The target is Immunity protein 22 from Flavobacteriales, or possibly one domain of it. Its binding site spans β-strands, neighbouring loops and a little helix, and combines many acidic side chains with a group of aromatic ones.

Target sequence: MNPPQQLLKNLFWNFNQDKFSSQQDFENELVNYNELISKGKENVDLSEIILNCPKIVVQYSYWNEEEDDDIERDFLVEANNASNFTTGELLFKIHNEVCESLANDDHIFFEGLELWKEDHPDFSGVPFCFLLQGS

The starting binder is a helical minibinder of 65 residues: MSKEAKELIKKGRELYEEVIAENPDKALEIYMKFRLFKYNVRSKGEEEYPKIFEKFVKQMDKVKQ

The binder's second helix makes most of the contacts, with help from the first helix and a loop. Each round edits the best design so far and is compared with it. All structures and binding changes described here are computed predictions, not laboratory measurements.

## Round 1: Leu36Phe

Leu36Phe, in the second helix, lowers predicted affinity sharply. The leucine rests against the target's Trp116, Phe128 and Phe130, whereas the variant cannot be placed reliably on the target. A larger, more rigid ring may not fit among these aromatics, so leucine stays.

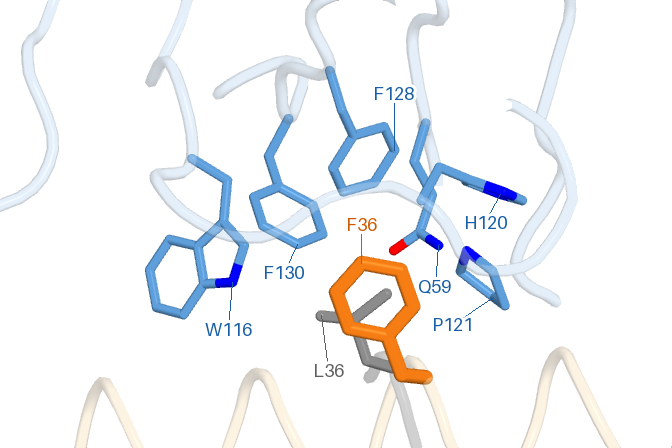
Leu36Phe, with the old side chain in gray, the new one in orange and target residues, including Trp116, Phe128 and Phe130, in blue. Throughout, dashed lines are the polar contacts of just the one model drawn; the text goes by what most predictions agree on, which may be fewer bonds.

## Round 2: Lys6Arg/Tyr39Arg/Asn40Leu/Arg42Val

Lys6Arg/Tyr39Arg/Asn40Leu/Arg42Val greatly underperforms in silico and is dropped. Beforehand, binder Lys6 pairs with target Glu67, Tyr39 hydrogen-bonds to target Asp122, Asn40 grazes target Pro121, and Arg42 forms salt bridges with target Asp69 and Glu72. No dependable binding mode emerges afterwards, and no single edit can be blamed.

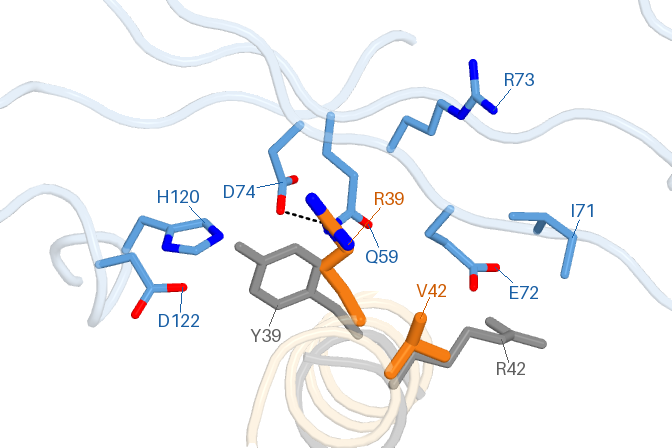
Tyr39Arg and Arg42Val near target Ile71, Glu72, Asp74 and Asp122.

## Round 3: Met1Ile

Met1Ile leaves predicted affinity essentially unchanged. At the binder's N-terminus, either side chain only brushes target Glu67, so there seems little to gain or lose. Methionine remains.

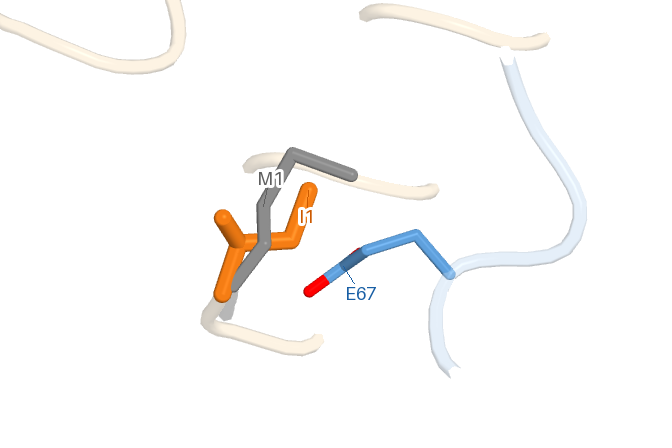
Met1Ile beside target Glu67.

## Round 4: Lys33Tyr

With Lys33Tyr, in the second helix, predicted affinity increases greatly. The lysine simply lies against target Trp116, while tyrosine keeps that contact and hydrogen-bonds to target Lys117 and Glu118. Binder Glu29 also gains a salt bridge to that lysine.

A ring tipped with a hydroxyl plausibly suits a tryptophan bordered by polar groups, and removing a positive charge near target Lys117 may help too. The edit is carried forward.

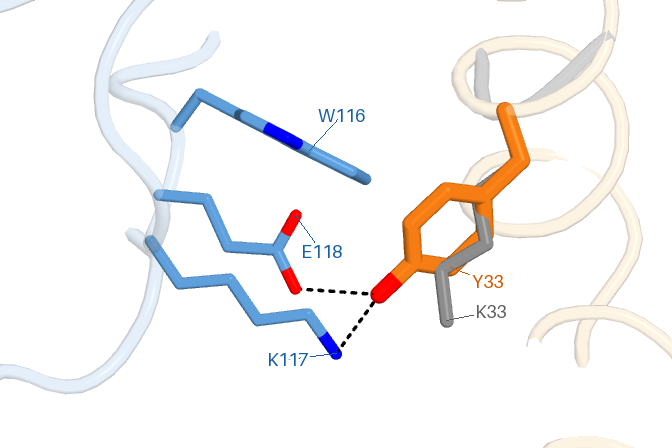
Lys33Tyr with target Trp116, Lys117 and Glu118.

## Round 5: Lys44Arg

Lys44Arg, in the loop after the second helix, is expected to enhance affinity and is kept. Both residues form a salt bridge with target Asp122, so the contacts alone do not explain the gain. Arginine's broad guanidinium group may meet the carboxylate at a better angle.

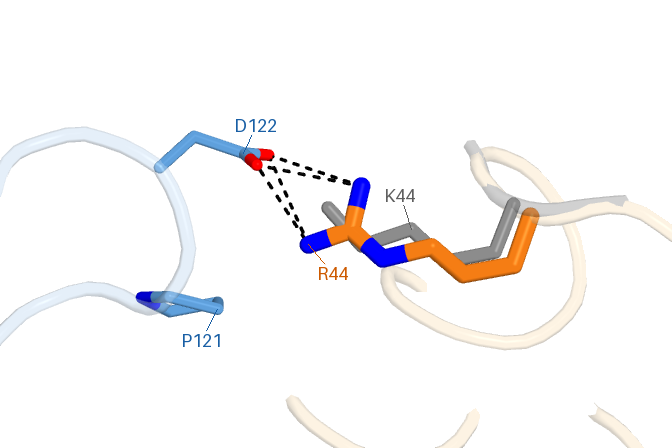
Lys44Arg near target Pro121 and Asp122.

## Round 6: Tyr39Leu

Predicted affinity is much lower with Tyr39Leu. From the second helix, the tyrosine contacts target Asp74, His120 and Pro121 and hydrogen-bonds to Asp122. Leucine touches only the histidine and proline, and binder Tyr33, Lys38 and Arg42 each lose a polar contact. Tyrosine's reach and hydroxyl probably both matter, and it is retained.

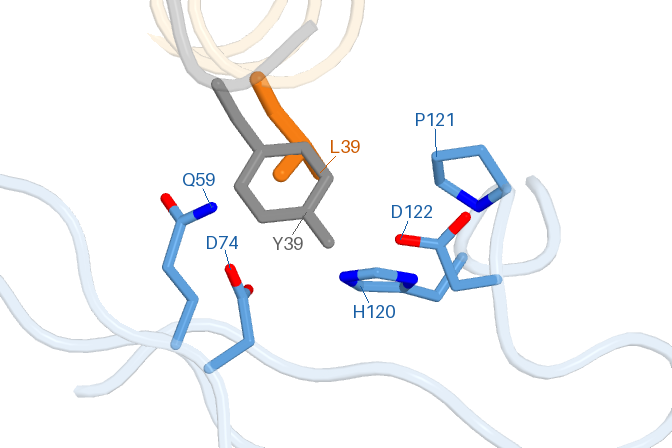
Tyr39Leu among target Asp74, His120, Pro121 and Asp122.

## Round 7: Arg35Leu

Arg35Leu, midway along the second helix, underperforms in silico and is set aside. Leucine preserves the packing against target Glu72 and reaches Phe130, but gives up arginine's hydrogen bond to target Gln59. Binder Tyr33 also loses its bond to target Glu118. The added nonpolar contact apparently cannot repay these losses.

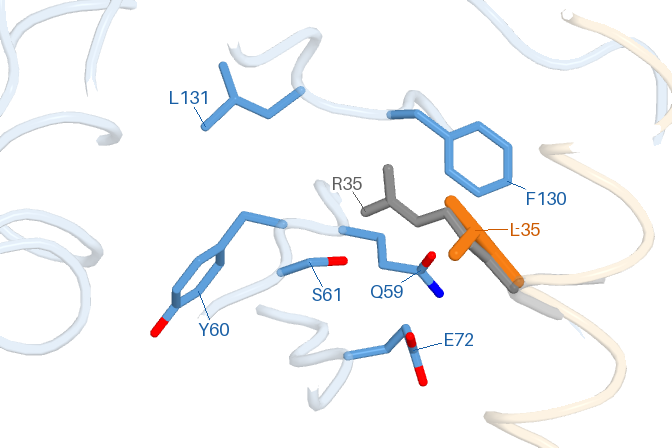
Arg35Leu with target Gln59, Glu72 and Phe130.

## Round 8: Glu29Pro/Met32Ile/Arg35Tyr/Lys38Leu

Predicted affinity decreases steeply with Glu29Pro/Met32Ile/Arg35Tyr/Lys38Leu, which is discarded. The edits remove the charges that pair Glu29 with target Lys117, and Lys38 with target Asp69 and Glu72. They also replace residues facing target Trp116 and Gln59, and proline can disturb a helix. The modelled complex is too uncertain to separate these possible causes.

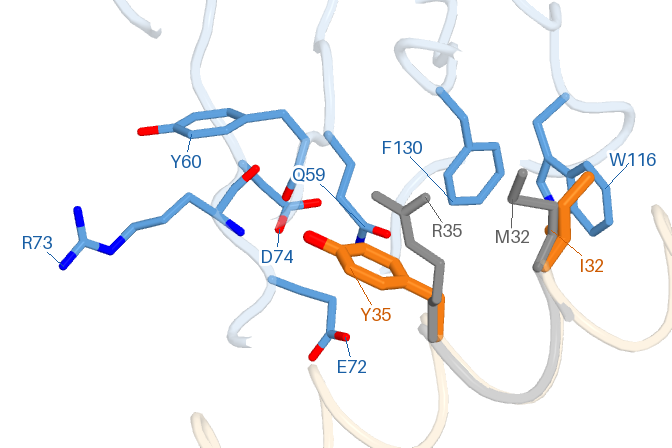
Arg35Tyr and Met32Ile, with the variant laid onto the earlier design's pose, near target Gln59, Glu72, Trp116 and Phe130.

## Round 9: Met1Ser/Met32Leu/Asn40Leu/Lys62Glu

Met1Ser/Met32Leu/Asn40Leu/Lys62Glu outperforms the best design so far in silico, and all four edits are adopted. Leu32 maintains methionine's contacts with target Trp116 and Phe130 and adds Glu114. Leu40 settles against target Pro121, which asparagine hardly reached. Binder Ser1 and Glu62 make no lasting contact with the target.

Closer packing by the two leucines is a reasonable explanation, though neither is tested alone. Asn40Leu also appeared in round 2, a reminder that a group's outcome says little about each member.

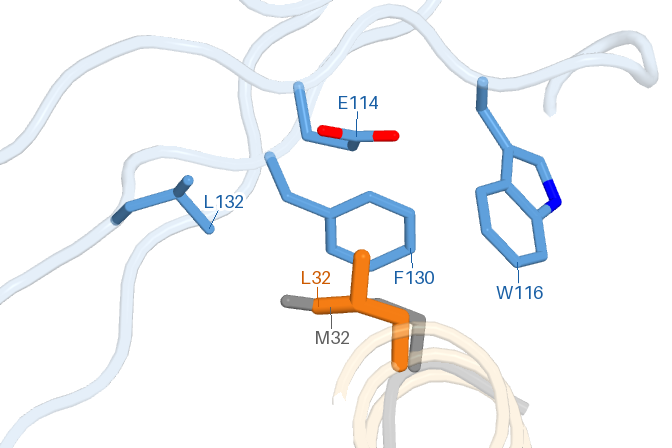
Met32Leu with target Glu114, Trp116, Phe130 and Leu132.

## Round 10: Glu7Ala

Glu7Ala performs about the same in silico and is not taken up. Neither side chain engages the target from this first-helix position, which fits the neutral result.

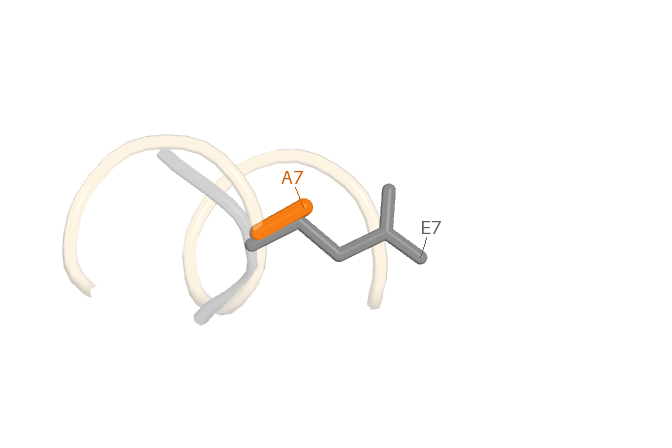
Glu7Ala, with no target residue close enough to be drawn.

## Round 11: Ile20Ala/Ile30Thr/Phe34Leu/Gln59Asn

Predicted affinity is higher with Ile20Ala/Ile30Thr/Phe34Leu/Gln59Asn, which becomes the best design so far. The edits span all three helices, yet none of the new residues holds a contact with the target. Of the old ones, only the binder's Gln59 even skimmed it, at target Glu118.

Elsewhere, binder Leu28 now meets target Leu132. The helices may have settled differently, but the contacts give no direct explanation.

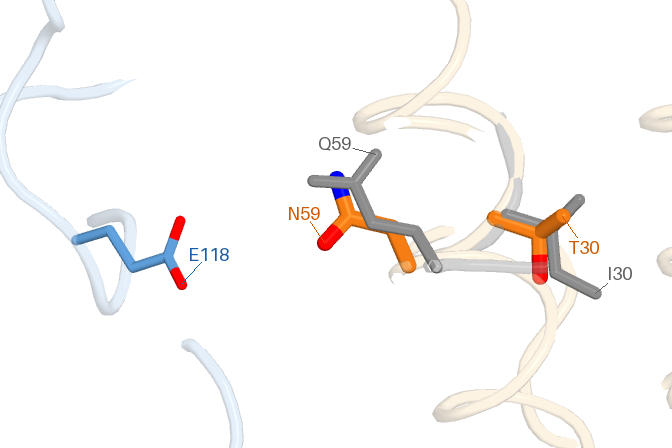
Binder edits Gln59Asn and Ile30Thr, with target Glu118.

## Round 12: Arg35Trp

Arg35Trp is expected to reduce affinity substantially. By now the arginine hydrogen-bonds to the side chain of target Gln59 and to the backbone of target Gln59 and Leu131. Tryptophan spreads over target Gln59, Tyr60, Ser61, Glu72 and Phe130 but makes none of those bonds. As with leucine, packing seems a poor substitute for arginine's long, polar reach, and arginine stays.

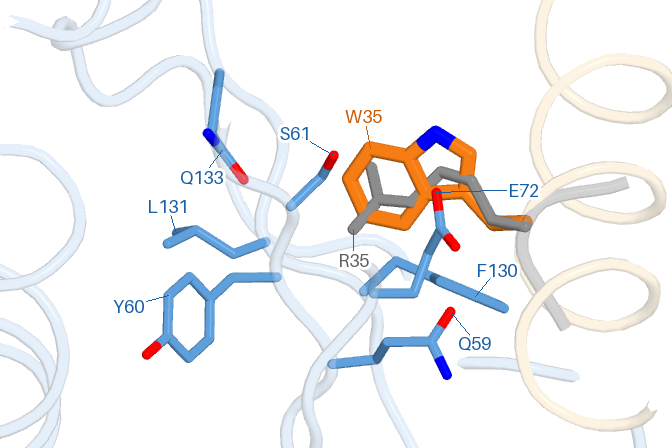
Arg35Trp among target Gln59, Tyr60, Ser61, Glu72, Phe130 and Leu131.

## Round 13: Leu36His/Lys38Asp/Tyr39Phe/Arg42Tyr

Leu36His/Lys38Asp/Tyr39Phe/Arg42Tyr underperforms by a wide margin in silico and is rejected. It yields no trustworthy bound structure, so only the old contacts offer clues. Binder Lys38 and Arg42 both paired with target Asp69 and Glu72, which an aspartate would probably repel. Phenylalanine lacks the hydroxyl to bond with target Asp122, and histidine brings polarity to where leucine met target Pro121 and Phe128.

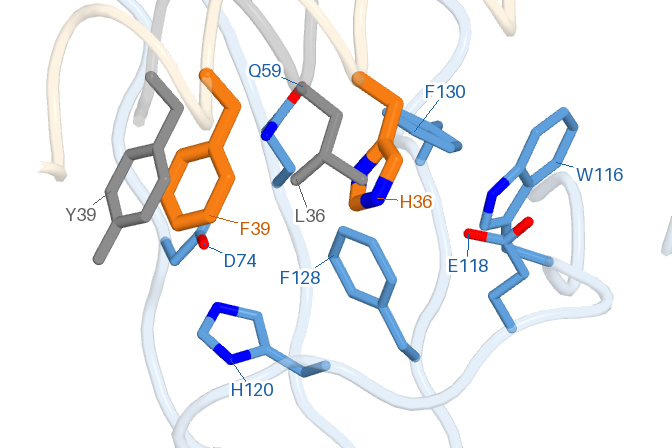
Tyr39Phe and Leu36His near target Asp74, Trp116, His120 and Phe128.

## Round 14: Glu29Asn/Leu32Tyr/Tyr33Arg/Lys38Tyr

Glu29Asn/Leu32Tyr/Tyr33Arg/Lys38Tyr gives far lower predicted affinity and is not kept. Asn29 replaces the salt bridge to target Lys117 with a hydrogen bond. Arg33 pairs with target Glu118 but puts a positive charge beside target Lys117. Tyr38 still touches target Glu72, yet loses lysine's salt bridges and its bond to the backbone of target Asp70.

Tyr32 adds contact with target Leu132 as binder Leu28 loses it, and binder Arg35 trades its backbone bonds for a salt bridge to target Glu72. Together, the losses appear to outweigh the gains.

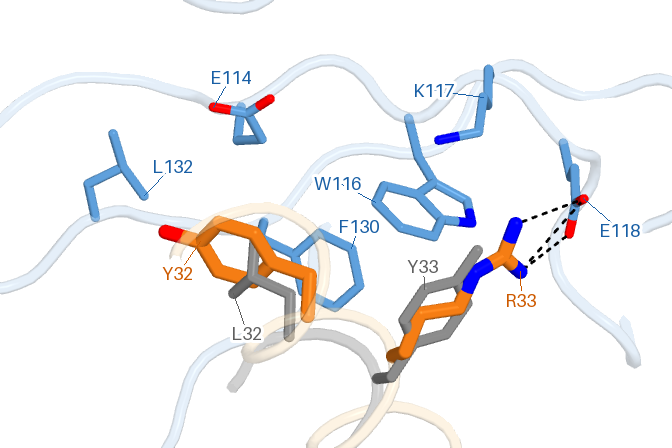
Leu32Tyr and Tyr33Arg with target Trp116, Lys117, Glu118 and Leu132.

## Round 15: Tyr39Ile

Predicted affinity decreases with Tyr39Ile, so tyrosine remains. Isoleucine lies along target Glu72, Arg73 and Asp74, leaving behind the contact with target His120 and the hydrogen bond to Asp122. Taken with round 6, this suggests that a shorter aliphatic side chain cannot span the target's strand and loop as tyrosine does.

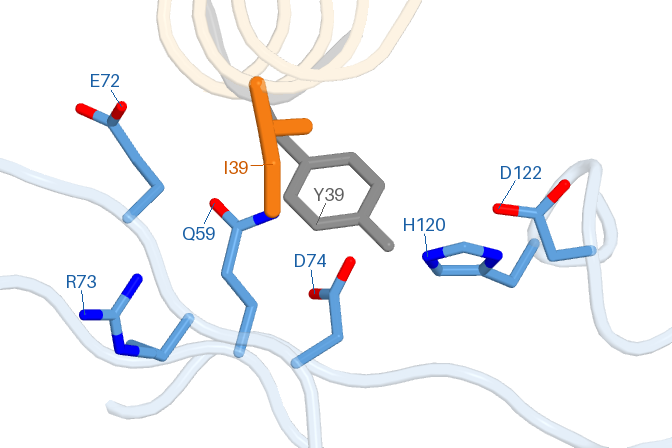
Tyr39Ile near target Glu72, Arg73, Asp74, His120 and Asp122.

## Round 16: Arg42Val

Arg42Val, now on its own, underperforms in silico. From the end of the second helix, arginine pairs with target Asp69 and Glu72, bonds to the backbone of target Asp70 and leans on Ile71. Valine sustains none of this, presumably being too short and uncharged for this acidic stretch. Arginine is retained.

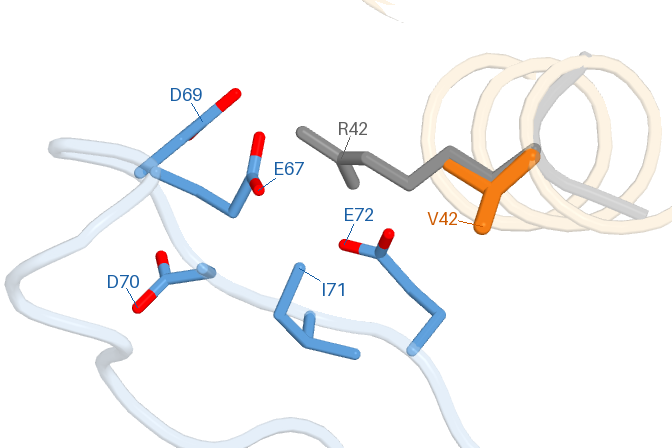
Arg42Val with target Asp69, Asp70, Ile71 and Glu72.

## Round 17: Arg13Asn/Leu28Tyr/Leu32Met/Arg35Thr

Arg13Asn/Leu28Tyr/Leu32Met/Arg35Thr is expected to reduce affinity greatly and is dropped. Asn13 loses the first helix's salt bridge to target Asp69, Tyr28 leaves target Leu132, and Met32 no longer reaches target Glu114. Thr35 still hydrogen-bonds to target Gln59 but lacks arginine's backbone bonds. Each position gives something up, so the cost may be shared.

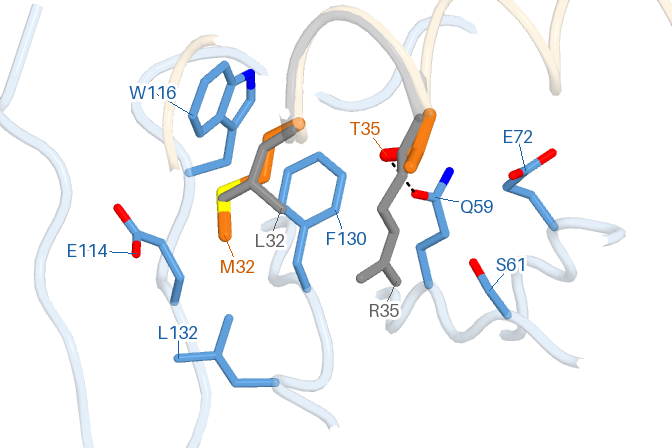
Arg35Thr and Leu32Met near target Gln59, Glu72, Glu114, Trp116 and Phe130.

## The resulting design

The best design overall comes from round 11, and its predicted affinity is far higher than that of the starting binder. It carries Met1Ser/Ile20Ala/Ile30Thr/Met32Leu/Lys33Tyr/Phe34Leu/Asn40Leu/Lys44Arg/Gln59Asn/Lys62Glu.

Final sequence: SSKEAKELIKKGRELYEEVAAENPDKALETYLYLRLFKYLVRSRGEEEYPKIFEKFVKNMDEVKQ

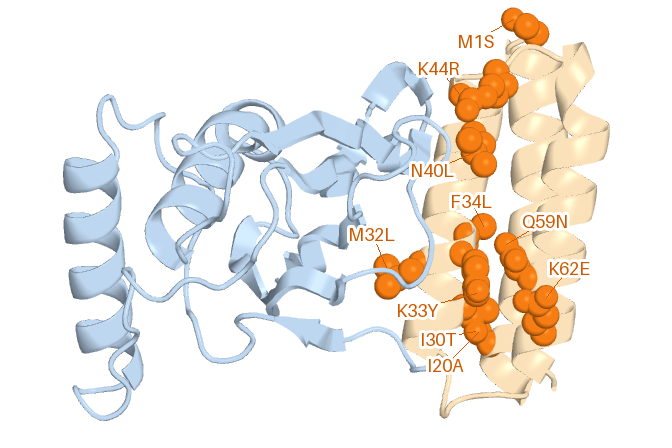
The whole final complex, with the target in pale blue, the binder in pale orange and side chains that differ from the start as orange spheres.

## What this target wants

The predictions favor a binder whose second helix matches both the acidic and the aromatic parts of the site. Long, positive side chains suit the acids: binder Lys38 and Arg42 face target Asp69 and Glu72, supported by binder Arg13, while Arg44 pairs with target Asp122. Leucines at binder positions 28, 32, 36 and 40 cover the surface formed by target Leu132, Trp116, Phe130, Phe128 and Pro121, although only position 36 is tested alone.

The clearest preferences are for side chains that both pack and hydrogen-bond. These are Tyr33 against target Trp116 and Lys117, Arg35 at target Gln59 and Leu131, and Tyr39 between target Asp74, His120 and Asp122.

The predictions disfavor replacing Arg35, Tyr39 or Arg42 with hydrophobic residues, enlarging Leu36 to phenylalanine, and removing several polar contacts at once. Edits away from the interface can be neutral or can raise predicted affinity, so they are worth exploring with these central residues left in place.